The target is a KOW domain-containing protein from Nocardiaceae.

Target sequence: MSSRAFGPGDVVIFPDGPFSGICGIVREVDLGRATLRLELTEGVVHREGNVLRERRHAMTVAFDEVELM

Starting minibinder: NKKKDRKYSREELKIAVMLAFRREYYKVKGLPPSAKLDEEGEKDMYIFGIKKFRNDPEFRNKLRKQFGEYFDDAEEIVDELYEKYINQ

Co-folded model of the target and the binder:
């Protein structure tokens, strides 16, 4: 049953803290450490040579930092 | 000294600050979420956020509440962004 546990492809949201309101897509679940590797759905623009690119940030967070959407 | 058990790296907190500035800019300018900015627009967005953080107590307080224990880090990050985008 996937609705109570995190799985790859799930969409989560930060309910508070520095990333409050930002969504992420779960890419990996680490049950032993109780962490998720997320890809944020919003990115920061930065310069690569002469081209501006939006890069979605990947980050690892604890289960208790996000909620399933 | 309270730097133990940090949930976010300095680089992650920088991303959080920049995303907060982006959201405020889009809100104030009335931009749709899908709007794309060119290079000058992106610079304007971050300059806007830096100046608003420094000069608007309401926005600063909003970010103080949002960043909580990371607010000192957020202030340092904004100073770094100031040097990059304004004082370069």
């Amino acid at each position: 049953m996937s609705s109570r546990a995190f799985g790859p492809g799930d969409v989560v949201i930060f309910p508070d803290g520095p990333f409050s309101g930002i969504c992420g897509i779960v890419r990996e679940v680490d049950l032993g450490r109780a962490t998720l590797r997320l890809e944020l759905t919003e990115g920061v623009v930065h310069r690569e040579g002469n081209v501006l690119r939006e890069r979605r940030h990947a980050m690892t967070v604890a289960f208790d930092e996000v909620e399933l959407m | 000294n309270k730097k133990k058990d940090r949930k976010y790296s300095r680089e992650e907190l920088k991303i959080a600050v920049m995303l907060a500035f982006r959201r405020e800019y889009y809100k104030v300018k009335g931009l749709p979420p899908s709007a794309k900015l060119d290079e000058e627009g992106e610079k304007d967005m971050y300059i806007f956020g830096i100046k608003k953080f420094r000069n608007d107590p309401e926005f600063r307080n909003k970010l103080r509440k949002q960043f909580g224990e990371y607010f000192d880090d957020a202030e340092e990050i904004v100073d770094e962004l100031y040097e990059k985008y304004i004082n370069q």

All structures and effects on binding described here were computed, with nothing measured in a laboratory.

The first mutant was Y8Q/E42R/F67V. In the starting design, our initial reference, the binder's loop residue Y8 lay against target P18, F19 and M59 and hydrogen-bonded to E65. Binder E42, in helix 2, touched target V45, and binder F67, in helix 3, touched P18. Predicted affinity decreased. The binder docked differently, with Q8 at target R56, R42 at L68 and M69, and V67 at V44. Removing aromatic rings from around P18 may have unseated it, though the mutations cannot be separated.

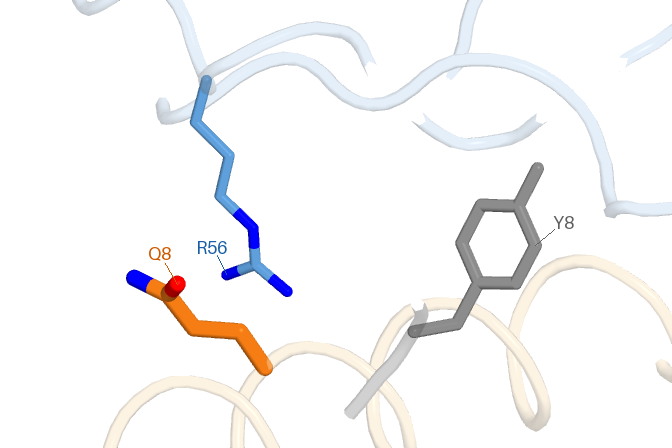
Y8Q near target R56, with the old binder laid onto the new pose, the old side chain in gray, the new in orange and target residues in blue. In every panel, a dashed line is a polar contact in that particular model; the text counts only contacts that most of the models share.

A16V changed a helix 1 alanine that sat against target P18 and F19. Following this mutation, the binder was predicted to bind much more weakly. Valine touched the same residues, but binder R23 came away from target I22. The branched side chain probably held the helix off a surface that alanine let it approach closely.

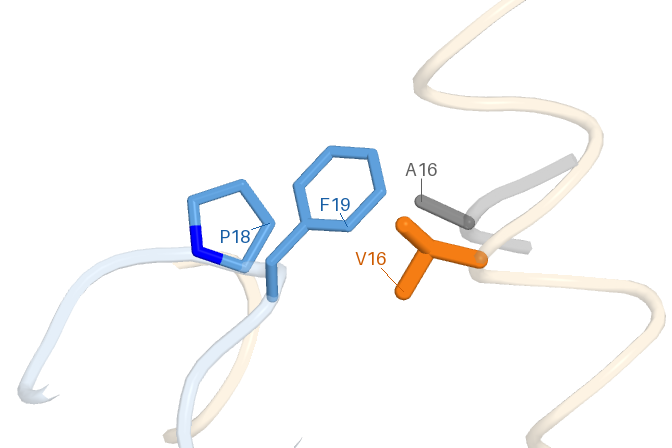
A16V with target P18 and F19.

E42F replaced the binder glutamate resting on target V45. The prediction was enhanced binding. Phenylalanine stayed on V45, while binder I15 and L19 gained contact with target F19 and binder R22 hydrogen-bonded to the backbone of target G43. A nonpolar side chain presumably suited the valine better than a carboxylate did. This mutant became the reference.

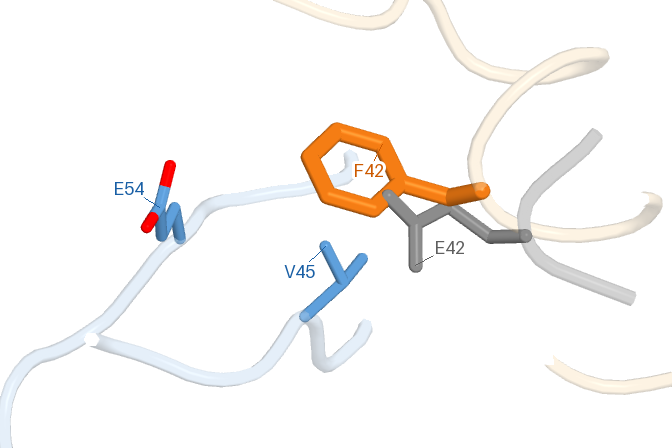
E42F with target V45 and E54.

K2N altered a loop residue near the binder's N-terminus that had no stable contact with the target. In the modelled complex, the change was essentially neutral for affinity. Asparagine made no lasting contact either, consistent with a position outside the interface, and was not kept.

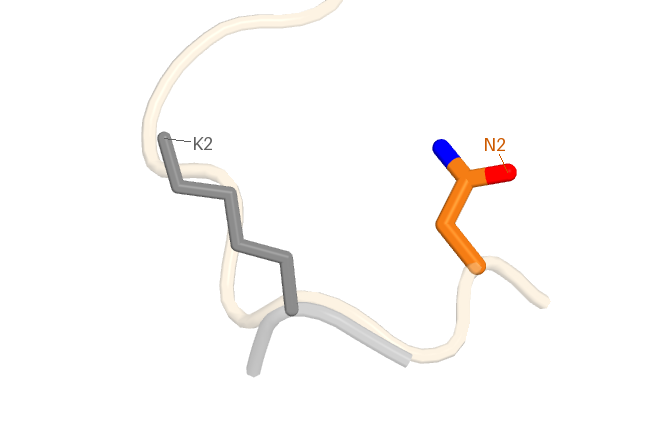
K2N, with the old binder laid onto the new pose and no target residue close enough to draw.

E12Q/L19I/R22I fell entirely in helix 1. Binder E12 had touched target F19 and M59, and binder L19 had touched F19, I22, E42 and V44. Binder R22 had bonded to the target's G43 backbone and formed a salt bridge with E54. Computed affinity dropped sharply. Q12 and I19 both lost F19, I22 of the binder only grazed G43, and binder I15, L19's replacement and M18 all left target V44. Despite some new contacts elsewhere, the combined loss of nonpolar packing and arginine bonds probably loosened the helix.

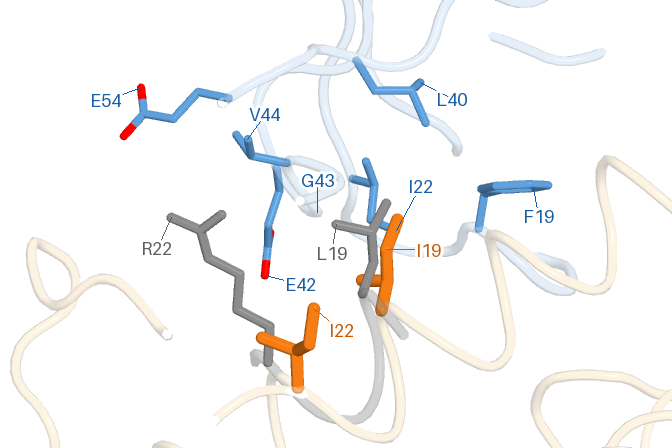
L19I and R22I with target F19, I22, E42, G43, V44 and E54.

Y8D/I15S/R23L replaced the binder tyrosine on target P18, F19 and M59, along with two helix 1 residues. Binder I15 had contacted target F19, V44 and H57, while binder R23 had touched I22, bonded to the G21 backbone and paired with E42. Afterwards, modelled binding was far weaker. No reliable pose emerged, so there were no new contacts to read. Giving up nonpolar surface and a salt bridge together was plausibly too much.

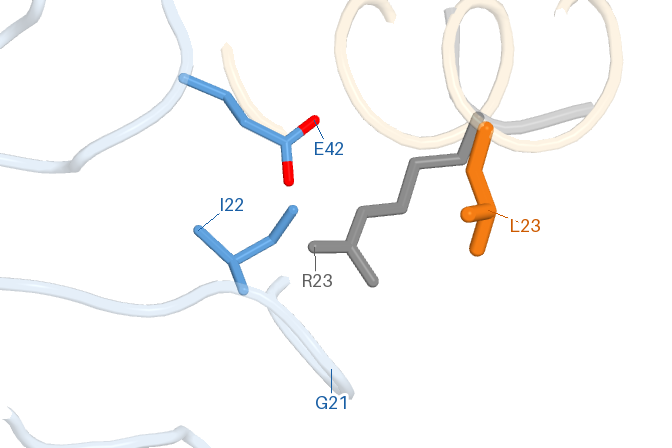
R23L with target G21, I22 and E42, with the mutant laid onto the earlier design's pose.

R22H changed only the binder arginine that reached the target's G43 backbone and E54. The computed effect was reduced binding. Histidine merely brushed target E42, while binder M18 lost target V44 and binder Q66 lost S20. Being shorter and mostly uncharged, histidine was probably a poor substitute beside these acidic residues.

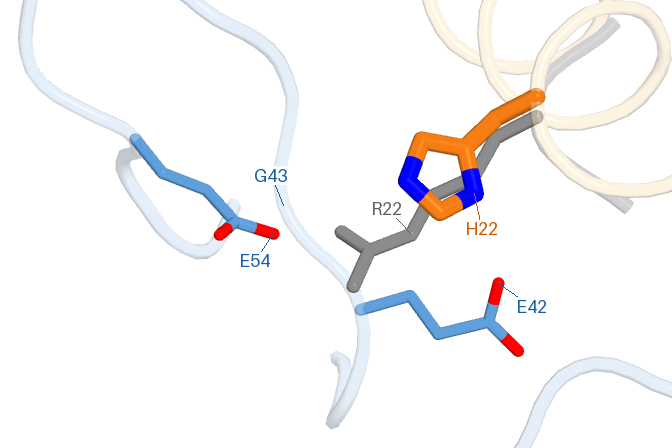
R22H with target E42, G43 and E54.

I15T put a smaller, more polar residue where the binder's isoleucine had met target F19, V44 and H57. The mutation was predicted to be roughly affinity-neutral. Threonine retained only H57, suggesting that the full bulk of isoleucine was dispensable. The reference stayed as it was.

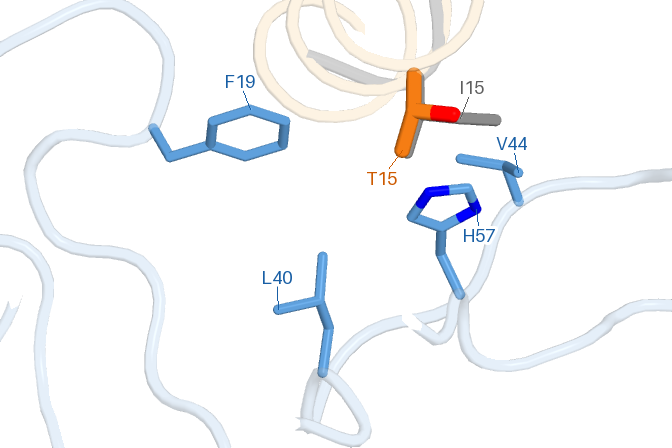
I15T with target F19, V44 and H57.

A16I returned to the binder alanine facing target P18 and F19. Predicted affinity fell steeply. Isoleucine touched both, but binder Y8 lost target M59 and its hydrogen bond to E65, and binder I15 lost F19. Binder R6 picked up a salt bridge to E65. As with valine, the likely problem was too much bulk at a point of close approach.

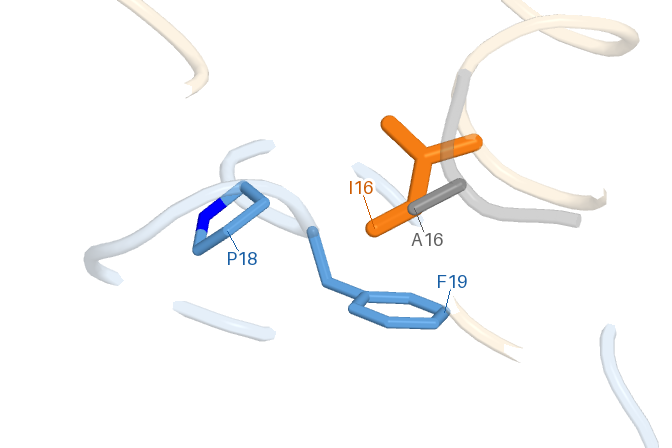
A16I with target P18 and F19.

E12D shortened the helix 1 glutamate lying against target F19 and M59. With this mutation, the binder was expected to bind more strongly. Aspartate kept both contacts and added a hydrogen bond to target H57. Binder K7 also gained a salt bridge to target E65, although binder L19 slipped off F19. The shorter side chain apparently placed the carboxylate better for the histidine. E12D joined E42F in the reference.

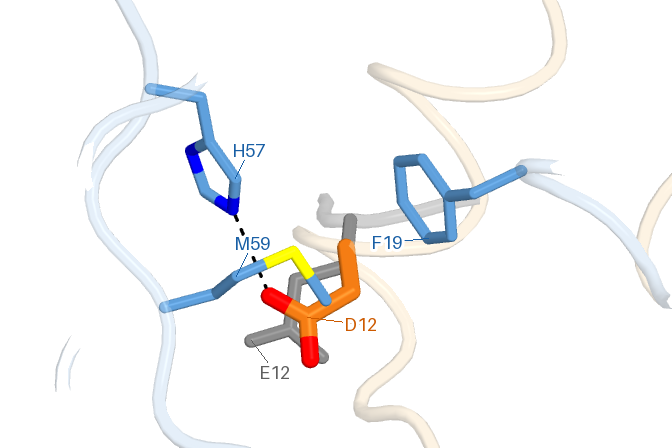
E12D with target F19, H57 and M59.

L13I/A16R/R23Y again involved helix 1. Binder L13 had touched target P18, A16 had touched P18 and F19, and R23 had engaged G21, I22 and E42. The prediction was a large reduction in binding. The pose changed, leaving I13 without a stable partner and Y23 on target P18, while R16 reached target F19, M59, T60 and E65. Arginine probably could not fit the alanine's space, though losing R23 may also have mattered.

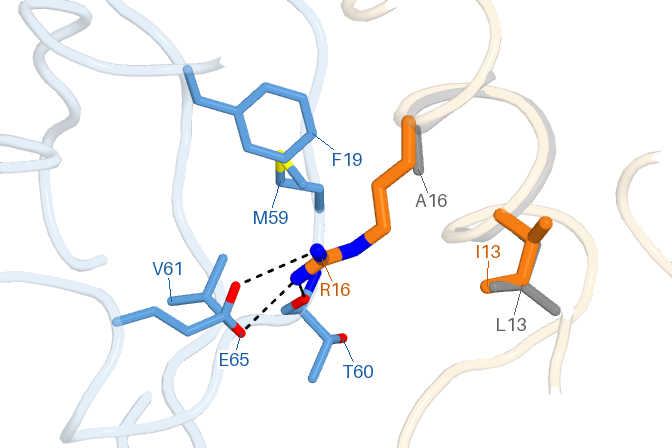
A16R and L13I with target F19, M59, T60, V61 and E65, with the old binder laid onto the new pose.

K7R exchanged the binder loop lysine paired with target E65. For the modelled complex, this left affinity about unchanged. Arginine bridged to both target D64 and E65, but an extra ion pair at what was probably an exposed edge seemed worth little. Lysine was retained.

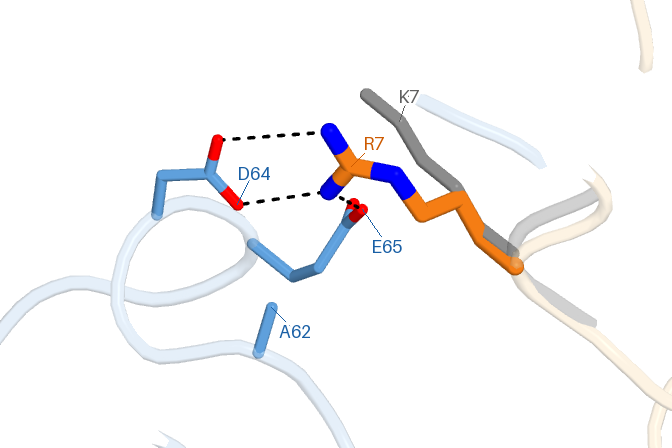
K7R with target A62, D64 and E65.

E11L replaced a helix 1 glutamate that only skimmed target H57. Computed affinity was maintained. Leucine settled against the histidine, but this contact was presumably too peripheral to matter, and the mutation was not carried forward.

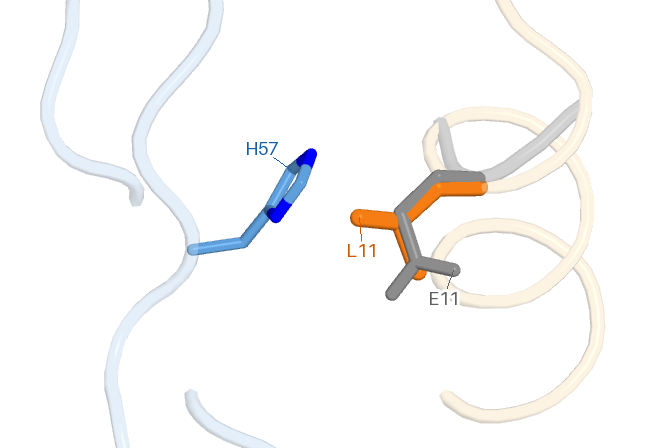
E11L with target H57.

L19M changed the helix 1 leucine seated against target I22, E42 and V44. Following the substitution, predicted binding was weaker. Methionine kept those neighbours and also reached target F19 and L40, so the contacts did not explain the result. Its greater flexibility, or a poorer fit of shape, may have been the cost.

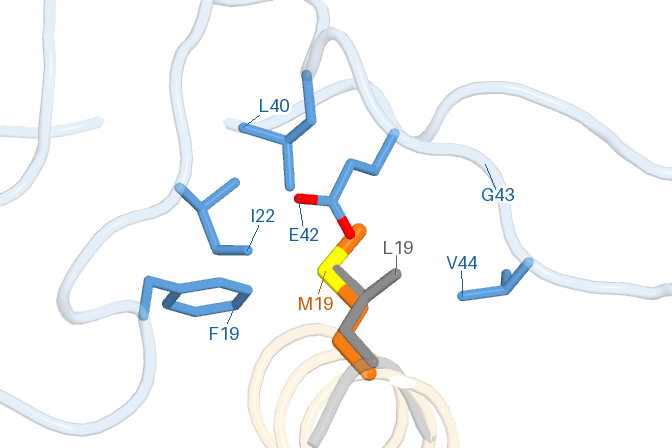
L19M with target F19, I22, L40, E42 and V44.

D38N removed the charge from a binder loop residue that had only fleeting contact with target L52. The prediction was no appreciable effect on binding. Asparagine had no consistent partner, suggesting that this position contributed little, and the reference was unchanged.

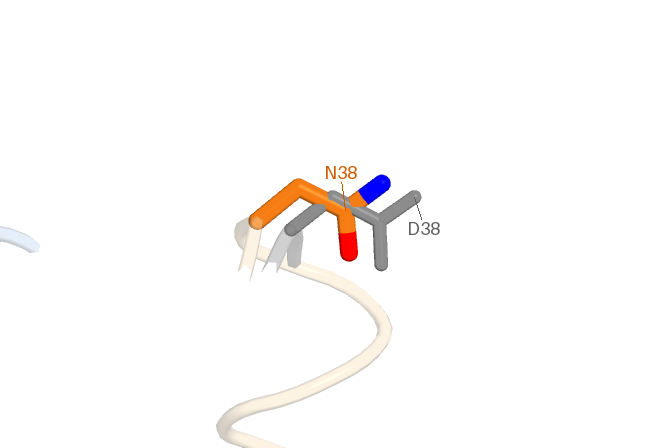
D38N, with no target residue close enough to draw.

E39L replaced a helix 2 glutamate that paired with target R47 and leaned on L52. The mutation was computed to be about neutral for affinity. Leucine kept L52 and gave up the salt bridge, which was either worth little or offset by nonpolar packing. Glutamate stayed in the reference.

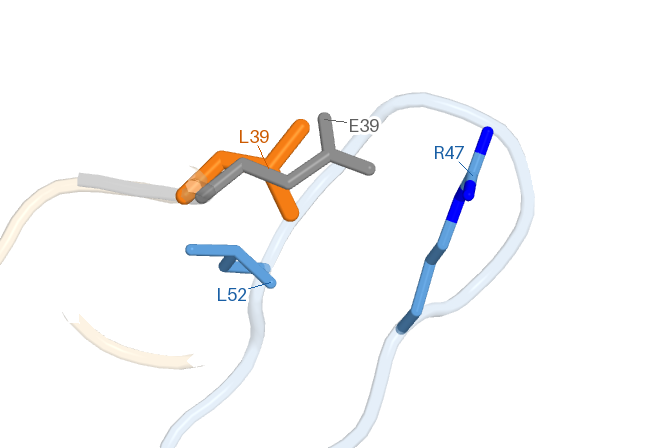
E39L with target R47 and L52.

I15V/F42V/K43D spanned helices 1 and 2. Binder I15 had touched target F19, V44 and H57, binder F42 had rested on V45, and binder K43 had lacked a stable partner. Predicted affinity increased. V15 kept target V44 and H57, V42 touched both V45 and L52, and D43 formed a salt bridge with R47. Binder R22 moved from target G43 and E54 to pair with E42. Reversing the charge near R47 could well have helped, but no mutant isolated it. All three mutations entered the reference.

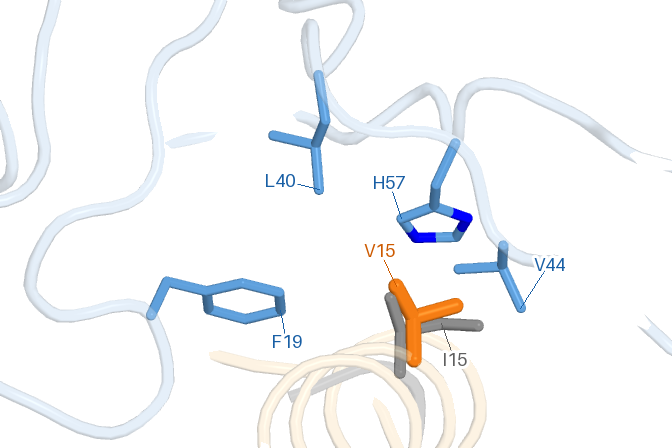
I15V with target F19, V44 and H57.

D12W/K36Y/E39L removed charges from helix 1, a loop and helix 2. Binder D12 had touched target F19 and M59 and hydrogen-bonded to H57, while binder K36 and E39 had paired with target E54 and R47, respectively. The resulting binder was predicted to bind far more weakly. W12 spread over target F19, H57, A58 and M59 without the hydrogen bond, Y36 found no steady partner, and L39 touched R47, N50 and L52. Binder K7 and R22 lost their salt bridges too. Since E39L alone had been tolerated in an earlier reference, suspicion fell on the tryptophan's bulk or the accumulated loss of polar bonds.

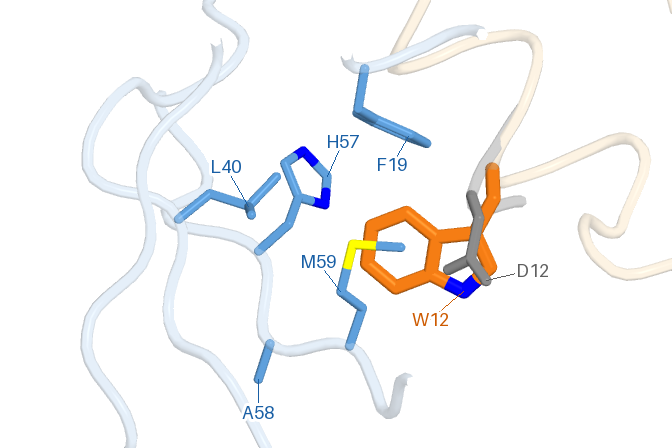
D12W with target F19, H57, A58 and M59.

In Y8V/L13Q/K84E, the binder's original Y8 had covered target P18, F19 and M59 and bonded to E65, L13 had touched P18, and K84, in helix 4, had just grazed R47. The computed effect was reduced binding. V8 scarcely reached target F19, neither Q13 nor E84 made a lasting contact, and binder K7 lost its salt bridge to E65. Uncovering the P18 and F19 patch seemed the likeliest cause, so the reference stood.

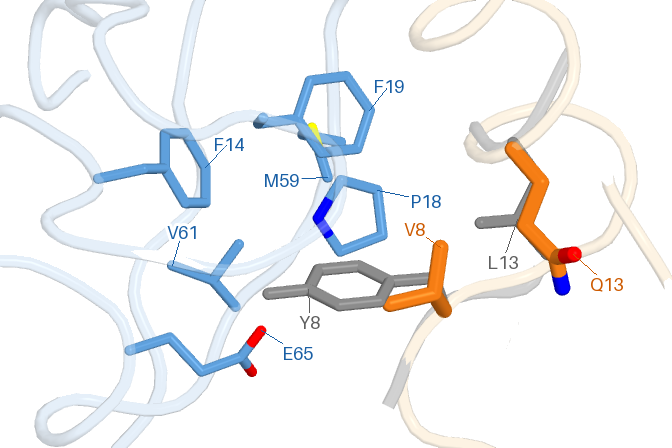
Y8V and L13Q with target P18, F19, M59 and E65.

The best design was therefore the starting binder with E12D/I15V/E42V/K43D. Its interface was modelled with confidence, and its predicted binding was far stronger than at the start.

Final sequence: NKKKDRKYSREDLKVAVMLAFRREYYKVKGLPPSAKLDEEGVDDMYIFGIKKFRNDPEFRNKLRKQFGEYFDDAEEIVDELYEKYINQ

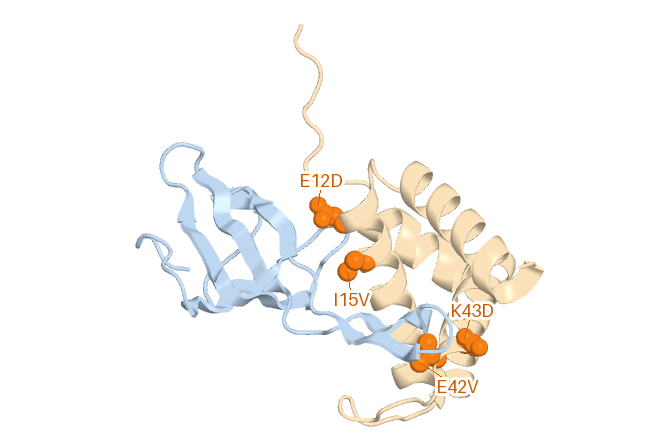
The final complex, with the target in pale blue, the binder in pale orange and the side chains that differ from the start as orange spheres.

Taken together, the predictions favored a binder that closely covered the target's P18, F19 and M59 and ran helix 1 on across I22 and V44. On the binder, that meant a small alanine at 16, with Y8, L13 and F67 gathered around the target's proline, although those three were only changed in combinations. Leucine was preferred to methionine at 19, while position 15 accommodated valine or threonine. In helix 2, position 42 did best with a nonpolar side chain against target V45.

Around this core, the predictions favored a short acid at binder position 12 for target H57, and arginines at 22 and 23 for target E42 and the nearby backbone. The best design also set binder K7 against target E65, K36 against E54, and E39 and D43 against R47, though the individual worth of these pairs was less clear. Single mutations at binder positions 2, 7, 11, 38 and 39 made little predicted difference. The changes to avoid were added bulk at 16, replacement of R22, and combinations that removed Y8, R23 or several polar bonds at once. Touching more target residues did not by itself improve predicted binding.